The surface this antibody Fv covered was mainly one helix of a Gluconobacter Hedgehog/Intein (Hint) domain-containing protein, along with a neighboring patch of strands and the loop after the helix. Nothing here was made or assayed, so structures and binding outcomes alike are predictions.

Target sequence: MAATTITVGDVVKWRGSLHVIAEIQSGNAALCPVFPTRTIRHRADILIEFPDTLHLGLVDGALIRCEPFVFHNACKLTKDGSLSPALLCRMRRAIEREMDARRVEAGVAKYLVR

Starting design: VH: QVQLQQSGAELVRPGTSVKISCKASGYDLSNHWMGWVKQRPGHGLEWIGDIYAFVSYKNYNEKFKGKATLTADTSSSTAYMQLSSLTSEDSAVYFCATYYNGLTYWGQGTTLTVSS VL: DIQMTQSSSSFSVSLGDRTTITCKASEDVTYSMAWFQQKPGNAPRLLISGTSNLQTGVPSRFSGSGSGKDYTLSITSLQTEDVATYYCQQVTRKTTTFGGGTKLEIK

Numbering runs sequentially along each chain. Binder residues carry HC (heavy chain) or LC (light chain), and unprefixed residues belong to the target. At the start, CDR-H2 lay across the patch around F69 and the helix near M99, while CDR-L3 gathered around D100 and R103. Each candidate was compared with the parent, the best design up to that point.

## Candidate 1: HC F54→K and LC Y31→N

HC F54, in CDR-H2, rested against A30, P68, F69 and V70, and LC Y31, in CDR-L1, against V104 and L112. Together, the changes were predicted to make the binder far weaker than the parent. No reliable bound arrangement emerged. Both put polar groups against nonpolar surface, so either could have been responsible.

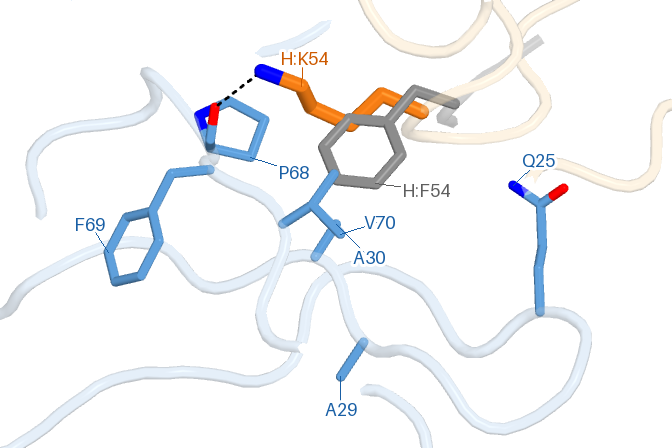
HC F54→K beside target A30, P68, F69 and V70, with the old side chain gray, the new one orange and target residues blue. Dashes in these pictures mark polar contacts in a single prediction; some don't hold up in repeat predictions, and the text doesn't count them.

## Candidate 2: LC S32→M

LC S32, in CDR-L1, only grazed V108 and L112. Computationally, the methionine version bound comparably to the parent and was not kept. It merely brushed V108, so the longer side chain apparently found little to hold.

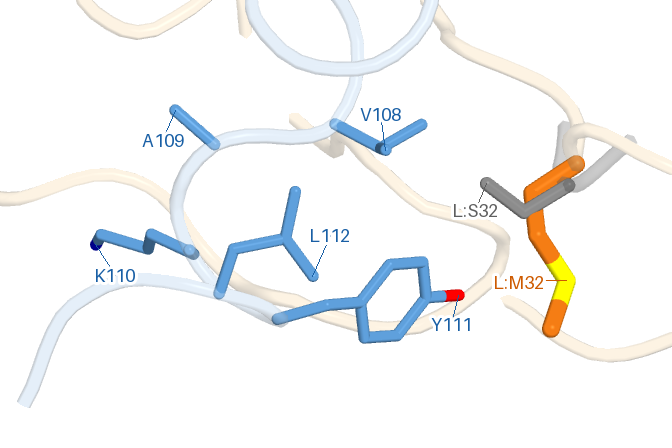
LC S32→M with target V108 through L112.

## Candidate 3: LC Q89→I and LC T95→V

In CDR-L3, LC Q89 had no lasting contact with the target, while LC T95 hydrogen-bonded to R103 through its backbone. Against the parent, the pair came out worse in predicted binding. The backbone bond survived, and LC I89, LC A34 and LC L46 reached V108, but HC F54 lost P68 and LC K94 lost its packing against D100. Those losses may have outweighed the gains, though neither change was tried alone.

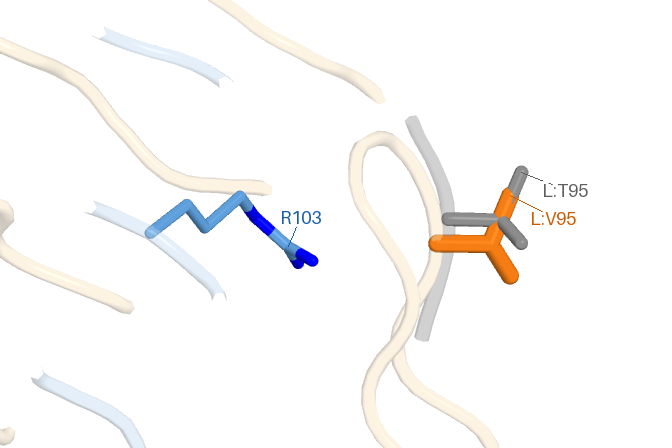
LC T95→V with target R103.

## Candidate 4: LC S32→L

This again replaced the serine skimming V108 and L112. With leucine, the modelled complex stayed about as strong, and the parent stood. LC L32 did settle against V108, but like methionine it brought no clear benefit, suggesting a tolerant position.

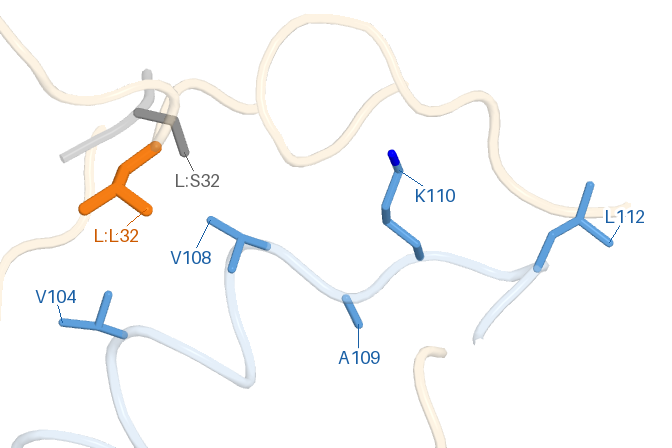
LC S32→L with target V104, V108 and L112.

## Candidate 5: HC F54→R

This time the ring against A30, P68, F69 and V70 was replaced alone. The computed call was worse binding than the parent. HC R54 kept F69 and V70 and hydrogen-bonded to the P68 backbone, but it sat near R102, and the bond from HC T74 to Q25 disappeared. Charge repulsion and a poorer match to the nonpolar patch were plausible causes.

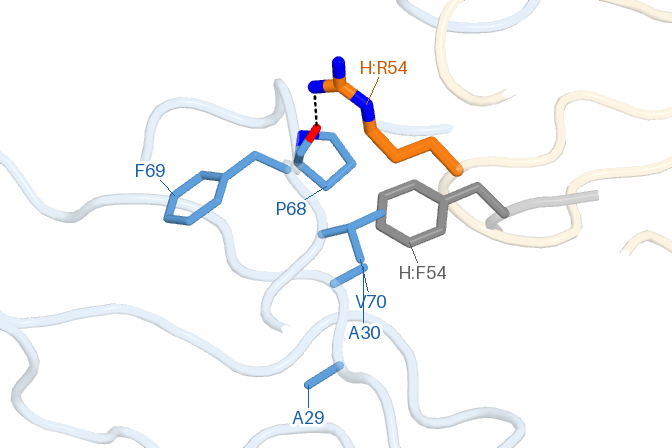
HC F54→R with target A30, P68, F69 and V70.

## Candidate 6: HC N59→V and LC T92→K

HC N59, in CDR-H2, lightly touched D100 and R103, and the backbone of LC T92, in CDR-L3, hydrogen-bonded to R103. The predicted effect was a large reduction in binding relative to the parent. The complex could not be modelled with confidence. A lysine near R103 might have been repelled, but the valine could not be ruled out.

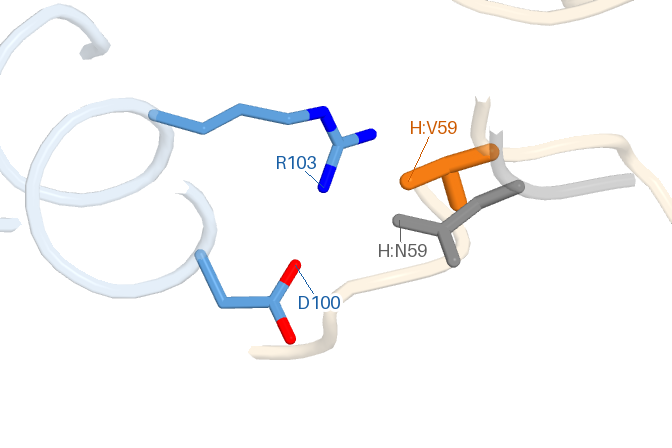
HC N59→V with target D100 and R103.

## Candidate 7: HC Y52→F and HC V55→I

Both sat in CDR-H2, with HC Y52 against M99 and HC V55 against P68, I95 and M99. The pair was predicted to make the binder stronger, and this became the new parent. Both new residues contacted M99, the HC I55 backbone hydrogen-bonded to R92, and LC Y31 picked up V108. Dropping a hydroxyl and adding a carbon probably suited the greasy surroundings of M99, but the credit could not be divided.

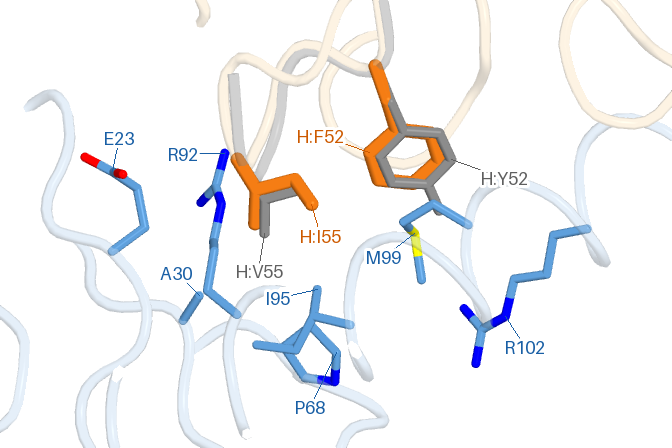
HC Y52→F and HC V55→I with target P68, R92, I95 and M99.

## Candidate 8: HC D50→Y

HC D50, in CDR-H2, formed a salt bridge with R103. Computationally, the tyrosine version bound less well than the parent and was dropped. HC Y50 lay against R103 and hydrogen-bonded to D100, and HC F54 and HC I55 found new nonpolar contacts. However, the salt bridge was gone, HC W33 lost its hold on M99, and HC F54 lost F69. The bulky ring likely disturbed its neighbors as well as removing a useful charge.

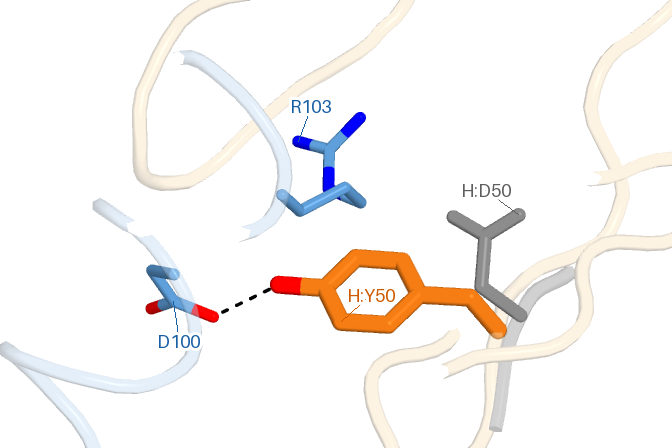
HC D50→Y with target D100 and R103.

## Candidate 9: HC N101→T

HC N101, in CDR-H3, made only glancing contact with A106. Predicted binding came out equivalent, so the parent stayed. Threonine made no persistent contact, and LC Y31 let go of V108. The asparagine had probably contributed little.

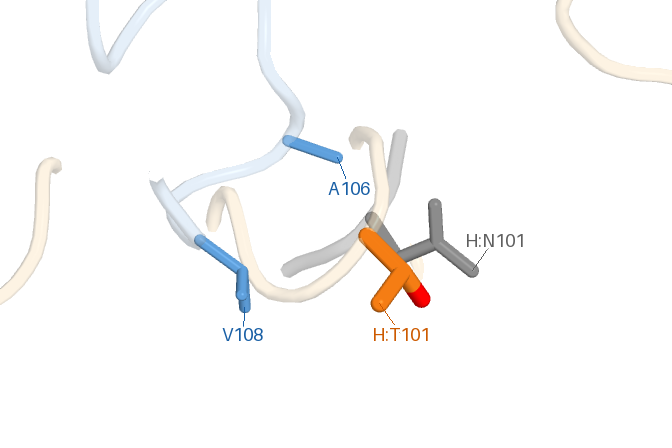
HC N101→T with target A106 and V108.

## Candidate 10: HC Y57→S and HC G102→I

HC Y57, in CDR-H2, lay along E96, M99 and D100 and hydrogen-bonded to D100. HC G102, in CDR-H3, shared a backbone-to-backbone hydrogen bond with A106. With both changed, the modelled complex weakened sharply relative to the parent. No trustworthy placement was found. Serine gave up the ring and isoleucine may have crowded a close backbone approach, but these effects were not separated.

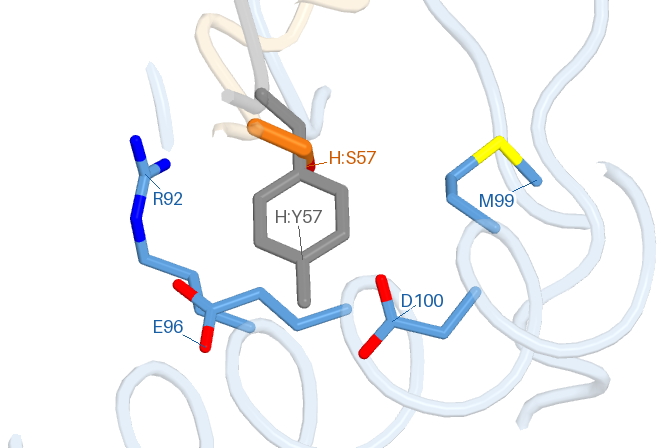
HC Y57→S with target E96, M99 and D100.

## Candidate 11: HC F54→L

In the current parent, HC F54 contacted A29, A30, F69 and V70. The computed call was better binding, and leucine was carried forward. HC L54 nestled against A30, P68, F69 and V70, while LC Y31 traded V108 for Y111 and LC R93 lost A101. Unlike lysine or arginine, leucine kept the position nonpolar, and it may have fitted the patch better than a flat ring.

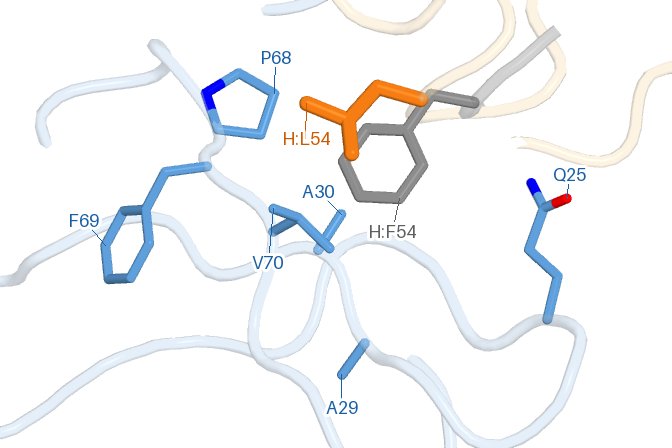
HC F54→L with target A29, A30, P68, F69 and V70.

## Candidate 12: LC T96→D

LC T96, in CDR-L3, hydrogen-bonded to R103. The predicted effect of aspartate was neutral, and it was not adopted. It formed a salt bridge with R103, while LC R93 regained A101 and LC Y31 lost Y111. With HC D50 already paired to R103, another acid may barely have repaid the cost of shedding its water.

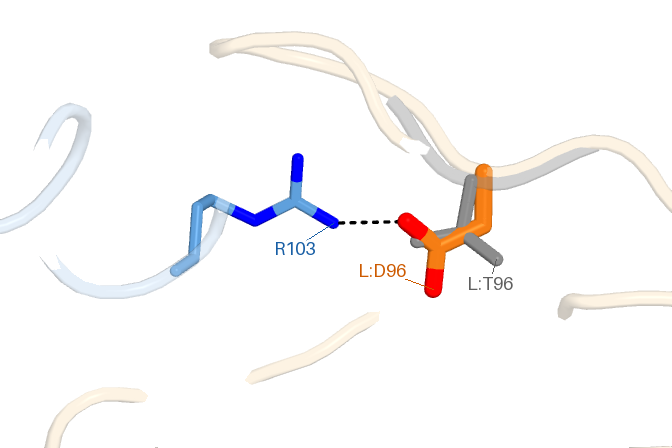
LC T96→D with target R103.

## Candidate 13: HC N101→G and LC K94→T

HC N101 had no consistent contact in this parent, whereas LC K94, in CDR-L3, leaned on D100 and formed a salt bridge with it. The pair was predicted to leave the binder about as potent, and the parent remained. The binder sat differently, with HC G101 grazing A109 and LC T94 grazing D100 and R103. New hydrogen bonds, from HC N59 to D100 and from the LC R93 backbone to R103, may have offset the lost salt bridge.

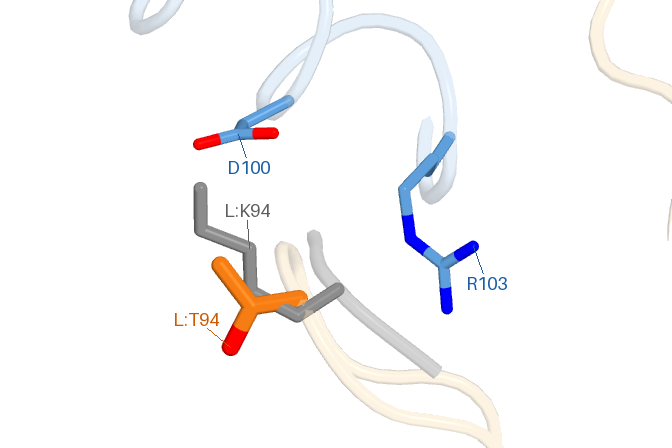
LC K94→T with target D100 and R103.

## Candidate 14: HC Y57→P and LC Y31→N

HC Y57 still covered E96, M99 and D100, and LC Y31 now rested against Y111. Computationally, this candidate bound far less well than the parent. Neither replacement held on to the target, and HC L54 lost P68 and F69. New polar contacts, including a salt bridge from LC K94 to E96, apparently could not make up for that. How much LC Y31→N mattered stayed unclear, since it was never tried alone.

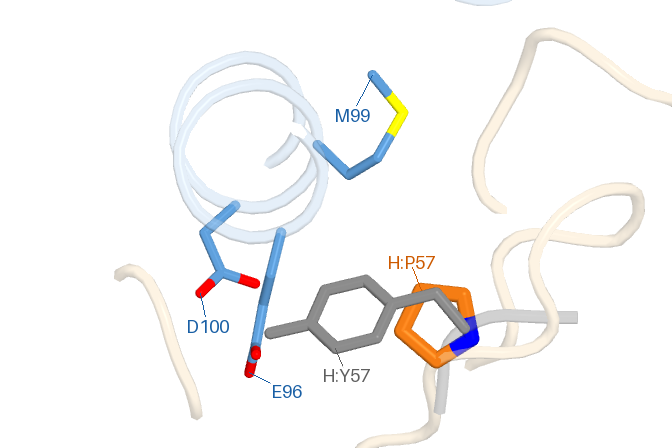
HC Y57→P with target E96, M99 and D100.

## Candidate 15: HC Y57→T

Here only the tyrosine spanning E96, M99 and D100 was replaced. Predicted binding came out far worse than the parent's. HC T57 retained just M99, and although HC N59 now bonded to D100, that did not compensate. Losing this tyrosine was thus costly by itself, probably because short side chains such as threonine, serine and proline could not both cover the helix and reach D100.

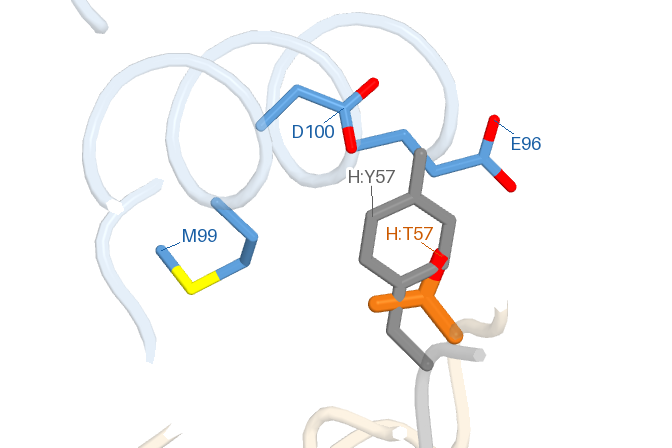
HC Y57→T with target E96, M99 and D100.

## What the target wanted

The best design was candidate 11, carrying HC Y52→F, HC F54→L and HC V55→I. It was predicted to bind far better than the start, with a confidently modelled interface.

Final design: VH: QVQLQQSGAELVRPGTSVKISCKASGYDLSNHWMGWVKQRPGHGLEWIGDIFALISYKNYNEKFKGKATLTADTSSSTAYMQLSSLTSEDSAVYFCATYYNGLTYWGQGTTLTVSS VL: DIQMTQSSSSFSVSLGDRTTITCKASEDVTYSMAWFQQKPGNAPRLLISGTSNLQTGVPSRFSGSGSGKDYTLSITSLQTEDVATYYCQQVTRKTTTFGGGTKLEIK

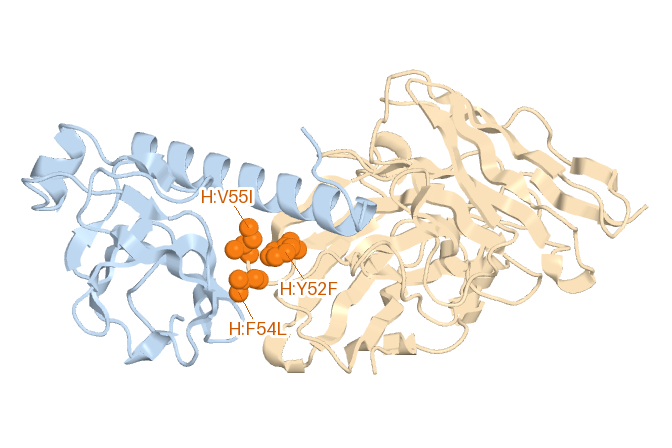
The whole final complex, with the target pale blue, the binder pale orange and side chains differing from the start as orange spheres.

The predictions favored nonpolar CDR-H2 side chains on the nonpolar surface: leucine at HC 54 against A30, P68, F69 and V70, and the pairing of HC F52 and HC I55 against M99 and I95. They also favored tyrosine at HC 57, lying along the helix and bonding to D100.

Around R103, they favored keeping the small acidic HC D50. HC W33 and hydrogen bonds from LC T92, LC T95 and LC T96 also held that arginine, while LC R93 and LC K94 paired with D100.

The things to avoid were positive charge at HC 54, a short side chain at HC 57 and a bulky ring at HC 50. Extra nonpolar bulk at LC 32, substitutions at HC 101 and an added acid at LC 96 offered no clear predicted gain.